The target is an SMI1/KNR4 family protein from bacteria.

Target sequence: MALIPEYWKAFIIKNELVGKYCEIPESADLSELDGGNLKLLDENQILNEANEFYPGIAVKKFGYIPVASCSLGSGDPYFININDGANGKLYRIYHDAEMIDDESYNMDEAVNLVLANYTELLKYLCKNGN

Starting minibinder sequence: GYPGSEEARKISEKNYEFAKRVLRERPDREKILEYIRRFLGYEGGITDPAELERLAEAIYRVLVADVAAQ

In silico complex, binder last:
Amino acid sequence: MALIPEYWKAFIIKNELVGKYCEIPESADLSELDGGNLKLLDENQILNEANEFYPGIAVKKFGYIPVASCSLGSGDPYFININDGANGKLYRIYHDAEMIDDESYNMDEAVNLVLANYTELLKYLCKNGN
Amino acid sequence: GYPGSEEARKISEKNYEFAKRVLRERPDREKILEYIRRFLGYEGGITDPAELERLAEAIYRVLVADVAAQ
Repeated sequence: MALIPEYWKAFIIKNELVGKYCEIPESADLSELDGGNLKLLDENQILNEANEFYPGIAVKKFGYIPVASCSLGSGDPYFININDGANGKLYRIYHDAEMIDDESYNMDEAVNLVLANYTELLKYLCKNGN
Repeated sequence: GYPGSEEARKISEKNYEFAKRVLRERPDREKILEYIRRFLGYEGGITDPAELERLAEAIYRVLVADVAAQ
């Protein structure tokens, strides 16, 4: 089971972010994709995505923890990395990236940097959705 | 394979091939059905739970048959 960092839990609790939606504009998206639409996950959903579904299963060994789903349905969750520490980067990882062996993606092609600091999500909070 | 079925056409070829890959590597019926339901909602715009269940089951059967034929 992936251990969710205490700094992430604190960030989510302090800012009441569970289940909230963010819309990251294209101008803020470092990945050269067309921005991001995401829903922040609760702890059980994080663990479920990390342990039961791709890409979480395949990237956990590299420190990636899925913290949001795509609210437009791409199937590509959003991740933090424990090696970045508190206030680290936000990533998007392709669920269907090419595998280079039975259990590993080509990580250079699968992982997309979205935000240099995940606390920037606070700037992009949507009105509490429906 | 069977991507020619009307039901399977409700998800993209890319996501169909992804689901097929997962079925070969981690054959877990309920997880495959969950992927398919996600793709049907996302790409197919299907929101009715009964329709999601029916279509996901139909696509799952196509996937299983496709994998068995390979």

All structures and binding effects described here are predicted by computation, and none is measured.

## Step 1: E34S

E34S, in the binder's helix 3, is computed to be unfavorable, so the starting design remains the running best. The glutamate rests against target F53. Serine may be too short to cover that ring, but the variant cannot be placed reliably on the target, leaving its contacts unknown.

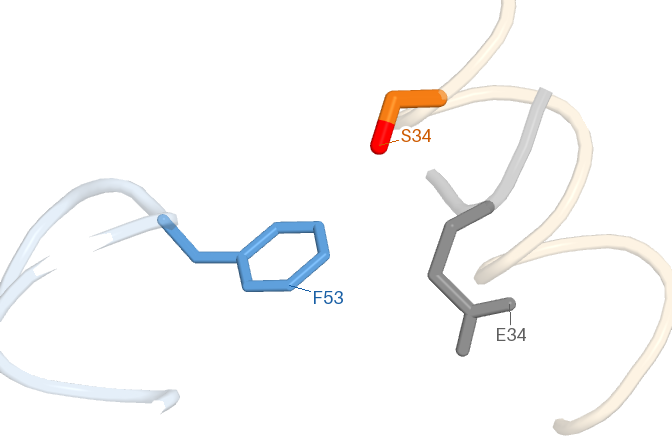
E34S beside target F53, with the old side chain in gray, the new one in orange and the target in blue. The close-ups each come from a single predicted structure, whose polar contacts are dashed; some don't hold up in repeat predictions, and the text doesn't count them.

## Step 2: E25L

With E25L in helix 2, the design is more likely to bind, by the model, and becomes the running best. Glutamate only grazes target Y54 and D102, whereas leucine settles against D102. The gain plausibly comes from removing a negative charge near an aspartate while adding packing surface.

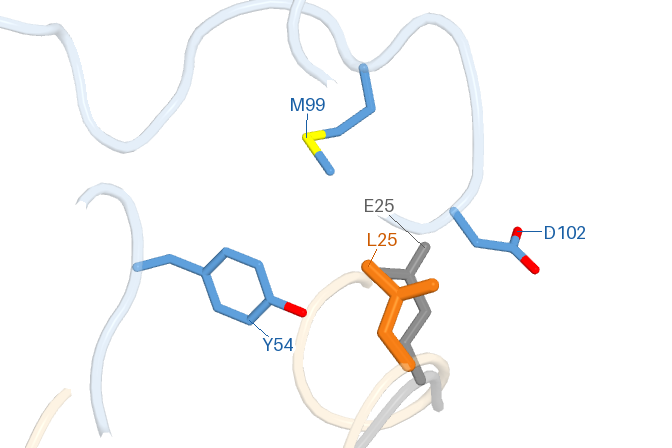
E25L with target Y54, M99 and D102.

## Step 3: R21Q and E34V

Pairing R21Q in helix 2 with E34V in helix 3 leaves predicted binding essentially unchanged, and neither is kept. Glutamine loses most of arginine's contact with target M99, while valine still meets target F53. Position 34 may need bulk more than charge, although the two replacements could also offset each other.

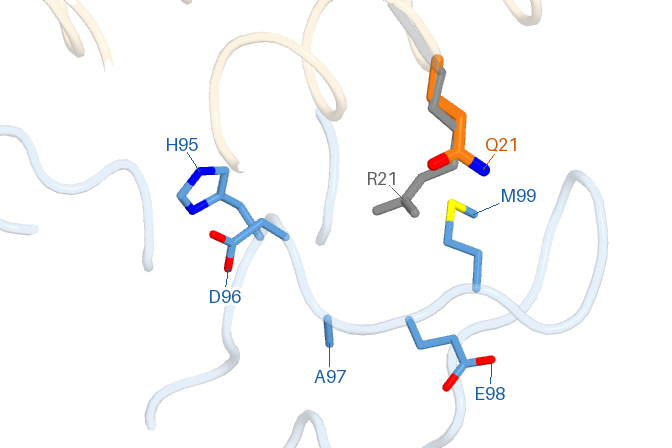
R21Q with the target stretch from H95 to M99.

## Step 4: K31V

The helix 3 replacement K31V is computed to be favorable and is carried forward. Lysine lies against target E52 and F53; valine keeps only F53, a suitable partner for its nonpolar branches. Elsewhere, binder R26 forms a salt bridge with E52 and binder R38 reaches target G73. These gains may outweigh a new close approach between like charges, binder D28 and target E52.

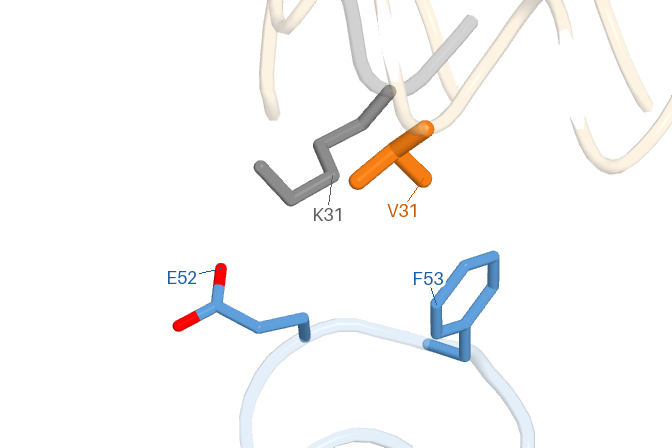
K31V with target E52 and F53.

## Step 5: N15Q

N15Q in helix 2 makes the design less likely to bind, by the model, and is dropped. Asparagine hydrogen-bonds to target H95, but glutamine finds no lasting partner, and binder R38 also loses target G73. Both side chains end in an amide, so the extra length probably misplaces that group.

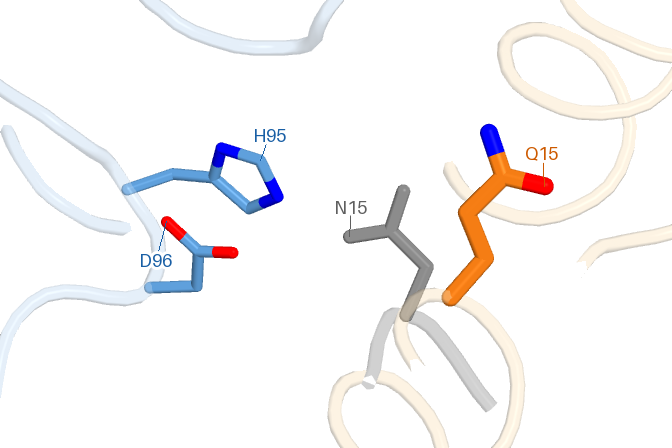
N15Q with target H95 and D96.

## Step 6: N15V, F18Y and R38M

N15V and F18Y in helix 2, together with R38M in helix 3, are computed to be strongly unfavorable. In the running best, N15 bonds to target H95, F18 nestles among target Y54, H95 and D96, and R38 pairs with target E49 while touching F53 and G73. The variant has no dependable bound structure, and no single replacement can be blamed.

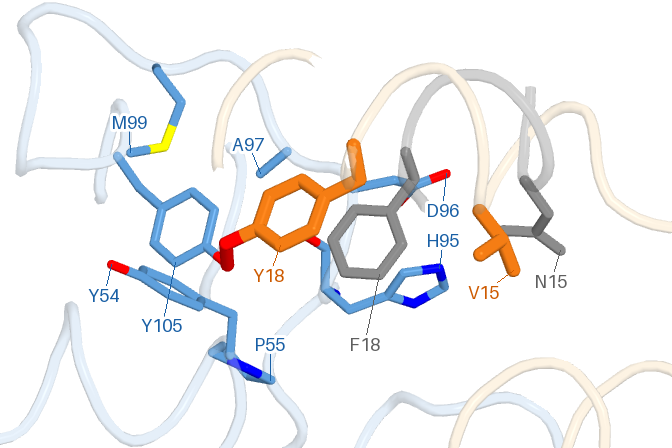
F18Y and N15V with target residues including Y54, H95 and D96.

## Step 7: R38F

By the model, R38F in helix 3 leaves the design less likely to bind than the running best. Arginine's salt bridge to target E49 and its packing against F53 and G73 give way to a glancing contact with G73. An uncharged ring presumably cannot stand in for a flexible, positive side chain here.

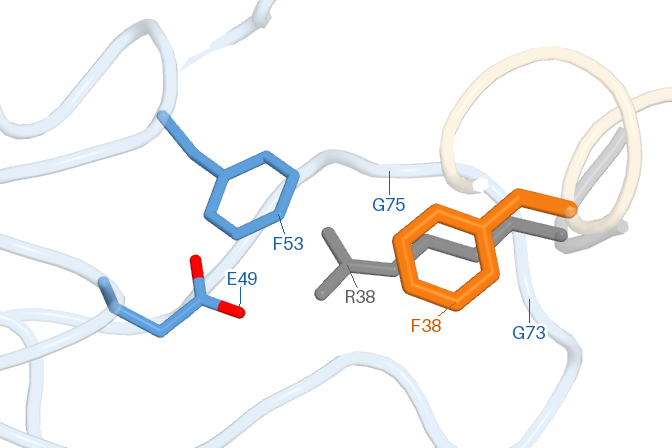
R38F with target E49, F53, G73 and G75.

## Step 8: L63V

L63V, in helix 4, is computed to be favorable and joins the running best. Neither side chain has a stable contact with the target. However, binder R21 gains hydrogen bonds to the backbone of target H95 and A97 and packs against D96. The smaller residue may act indirectly, adjusting how the binder presents helix 2.

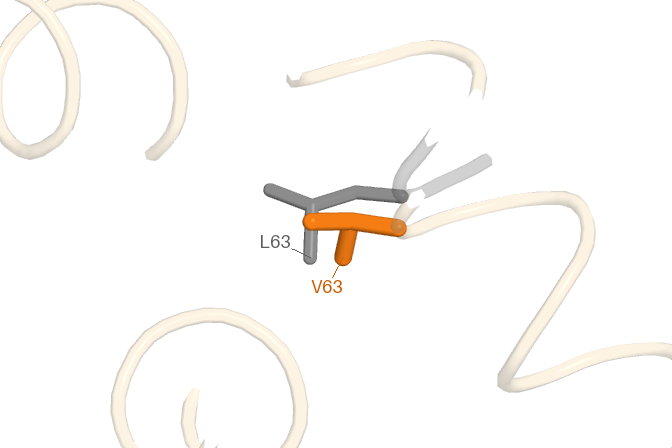
L63V, with no target residue near enough to draw.

## Step 9: L55R

A design carrying L55R, also in helix 4, is less likely to bind, by the model, so leucine stays. Neither residue engages the target, and the contacts offer no explanation. One possibility is that a charge in place of leucine disturbs the binder's own fold.

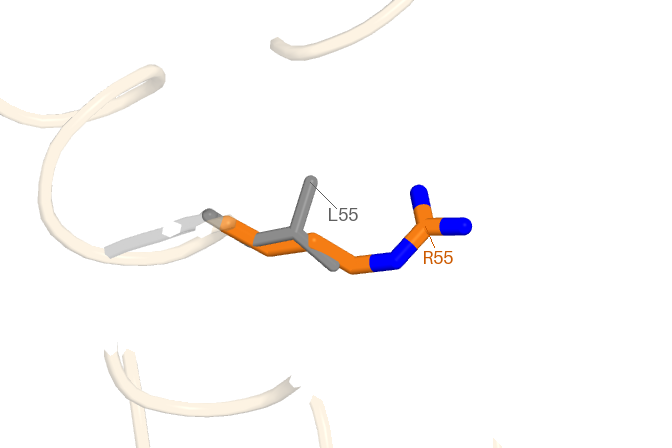
L55R, with no target residue within drawing range.

## Step 10: R21N and Y42F

Combining R21N in helix 2 with Y42F in helix 3 is computed to be highly unfavorable, and both are discarded. Asparagine gives up arginine's bonds to the backbone of target H95 and A97, along with its packing against D96 and M99. Phenylalanine retains tyrosine's contacts with target L72, G73 and S74. The visible loss is at position 21, but this pair does not isolate its effect.

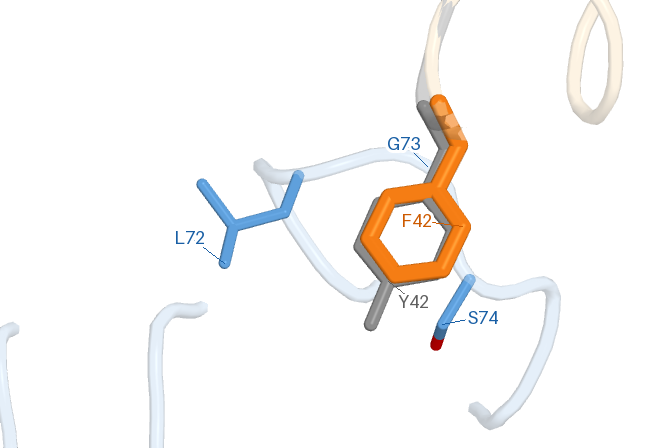
Y42F with target L72, G73 and S74.

## Step 11: Y35F

Y35F in helix 3 makes the design much less likely to bind, by the model, and is not kept. Tyrosine leans on target F53 and hydrogen-bonds to the backbone of target Y54. Phenylalanine touches both residues but lacks the hydroxyl for that bond. Binder R21 also loses its packing with target D96, and binder L25 with target M99, suggesting that the hydroxyl helps align the wider interface.

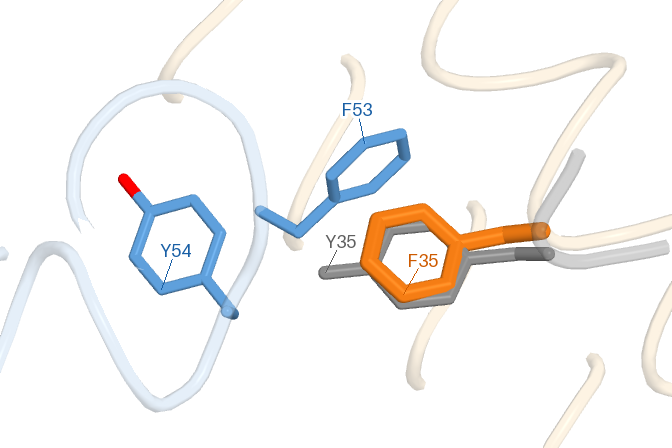
Y35F with target F53 and Y54.

## Step 12: F39S

Further along helix 3, F39S is computed to be very unfavorable, and the running best stands. Phenylalanine sits against target H95, whereas serine holds no contact. Again, binder R21 and L25 slip from target D96 and M99, respectively. Removing the ring probably leaves a gap that loosens neighboring contacts.

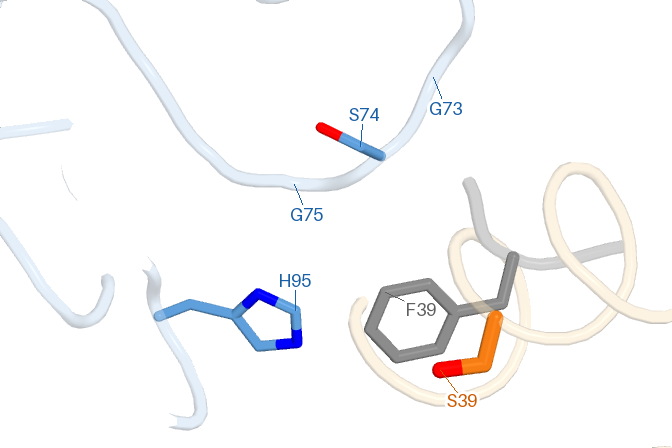
F39S with target G73, S74, G75 and H95.

## Step 13: E43D and G44A

With E43D and G44A in helix 3, the design is more likely to bind, by the model, and both are carried forward. Neither position steadily touches the target before or after, so contacts do not account for the gain. Alanine generally supports helices better than glycine, but the two effects cannot be separated.

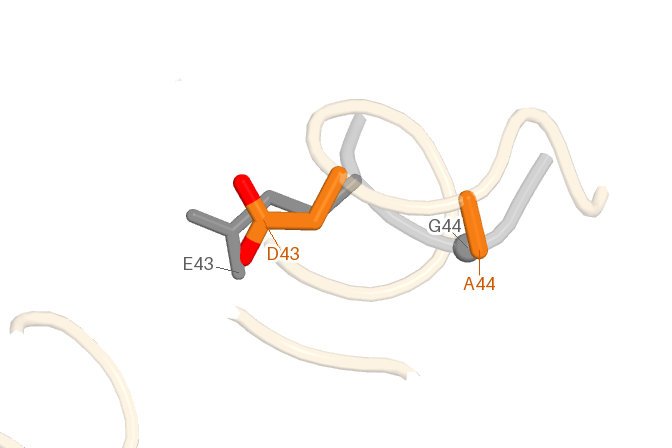
E43D and G44A, with no target residue close enough to show.

## Step 14: E6P, A19L and Q70D

E6P in helix 1, A19L in helix 2 and Q70D at the chain's end are jointly computed to be favorable, giving a new running best. None of these positions, old or new, holds a target contact, and binder L25 even loses its packing against target Y54. The contacts leave this gain unexplained, and the credit belongs to the set.

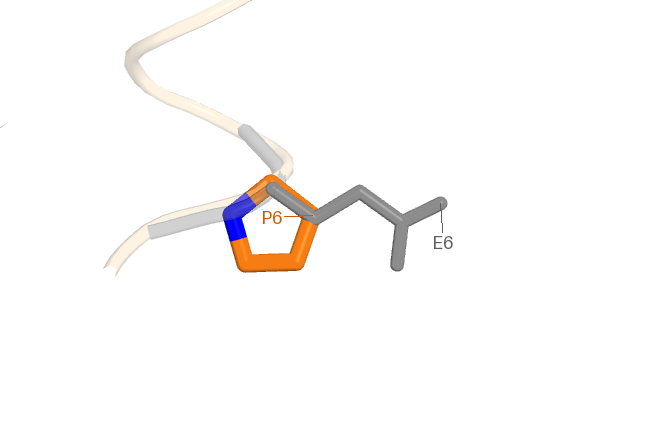
E6P, with no target residue near enough to appear.

## Step 15: Y35W

By the model, Y35W in helix 3 renders the design far less likely to bind, so tyrosine remains. Tryptophan lies against target F53 and Y54 but does not reproduce the hydrogen bond to the Y54 backbone. Together with Y35F, this suggests that an aromatic ring is insufficient without a well-placed hydroxyl.

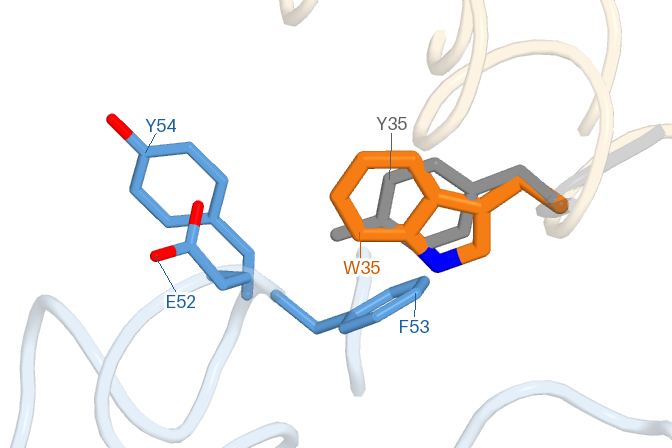
Y35W with target E52, F53 and Y54.

## Step 16: R38Y

R38Y in helix 3 is computed to be strongly unfavorable and is set aside. Tyrosine merely brushes target E49, S69, G73 and G75, losing arginine's salt bridge to E49 and its packing with F53 and G73. A polar hydroxyl apparently does not compensate for arginine's charge and reach.

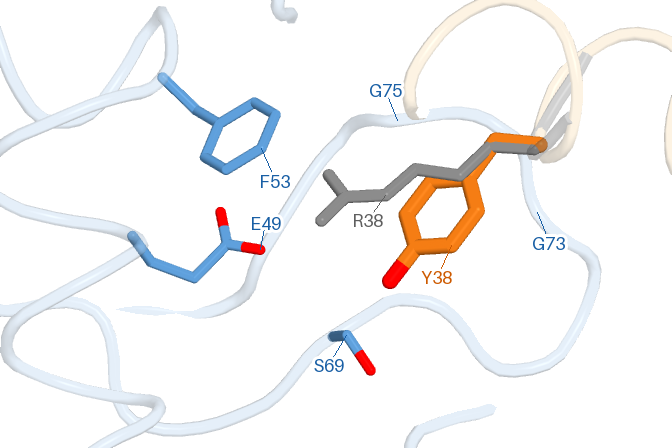
R38Y with target E49, F53, S69, G73 and G75.

## Step 17: K14H

K14H in helix 2 is computed to be roughly neutral, and the running best keeps lysine. Histidine preserves the packing against target D96 without the salt bridge. This suggests that the ion pair matters less here than at binder position 38.

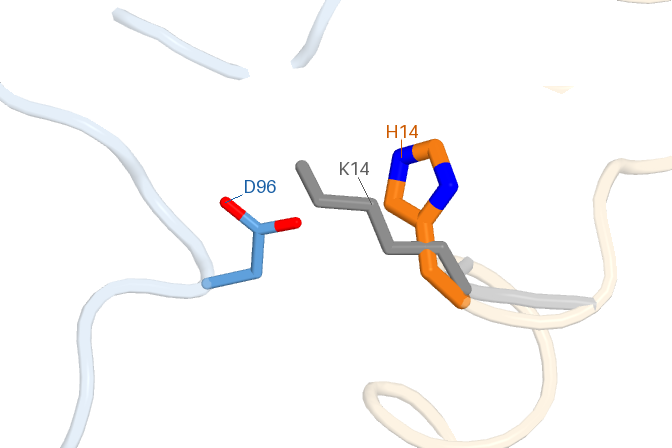
K14H with target D96.

## Step 18: R38P

With R38P in helix 3, the design is far less likely to bind, by the model, and arginine is retained. No trustworthy bound arrangement emerges. Proline lacks the charge and length that let arginine engage target E49, F53 and G73, and it may also distort the helix.

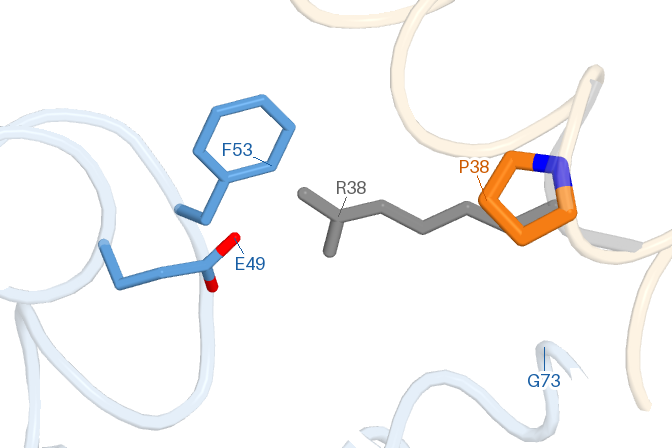
R38P laid onto the earlier design's pose, with target E49, F53 and G73.

## Step 19: K14L and L25E

The helix 2 pair K14L and L25E is computed to be highly unfavorable and is not adopted. In the running best, K14 forms a salt bridge with target D96, and L25 rests on target M99 and D102. The variant's placement is too uncertain to assign contacts. Removing a positive charge and restoring a negative one plausibly suits this acidic stretch poorly, consistent with step 2, though each replacement's share is unknown.

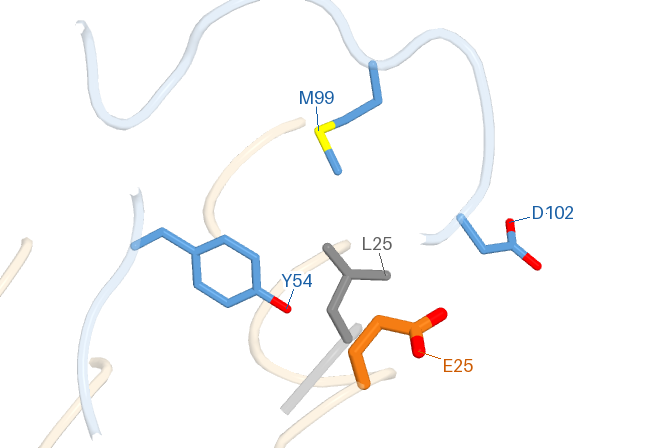
L25E with target Y54, M99 and D102.

## What the predictions favor

The overall best is the design from step 14, carrying E6P, A19L, E25L, K31V, E43D, G44A, L63V and Q70D. By the model, it is far more likely to bind than the starting design, and its interface is predicted with confidence.

Final sequence: GYPGSPEARKISEKNYEFLKRVLRLRPDREVILEYIRRFLGYDAGITDPAELERLAEAIYRVVVADVAAD

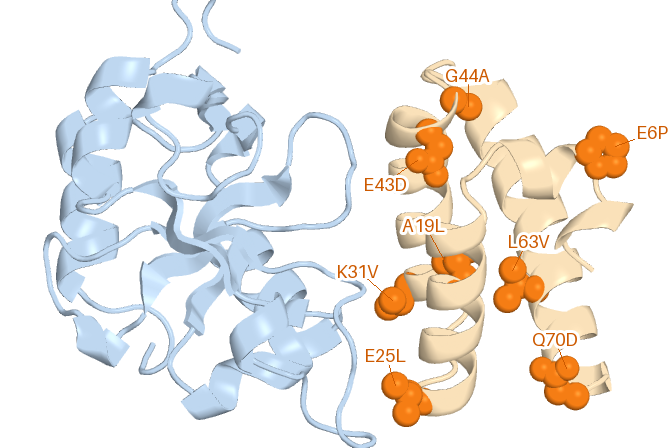
The whole final complex, with the target in pale blue, the binder in pale orange and side chains that differ from the start as orange spheres.

On binder helix 3, the predictions favor tyrosine at 35 to bond with the target's Y54 backbone, arginine at 38 to pair with target E49, and phenylalanine at 39 against target H95. Target F53 is also covered by a nonpolar valine at binder position 31 and a side chain with some bulk at 34, while an aromatic ring at 42 lies on the target's L72 to S74 loop.

On helix 2, they favor a short amide at 15 for target H95, phenylalanine at 18 and valine at 22 against target Y54, and arginine at 21 to reach the backbone of target H95 and A97. Leucine at 25 suits target M99 and D102, and either lysine or histidine serves at 14 beside target D96. In the following loop, binder R26 complements target E52.

Replacements away from the interface can help or hurt predicted binding. At the interface, the predictions argue against putting negative charge near target D102, lengthening binder N15, shrinking position 34 or 39 to serine, trading Y35 for another aromatic residue, or exchanging R38 for an aromatic residue or proline.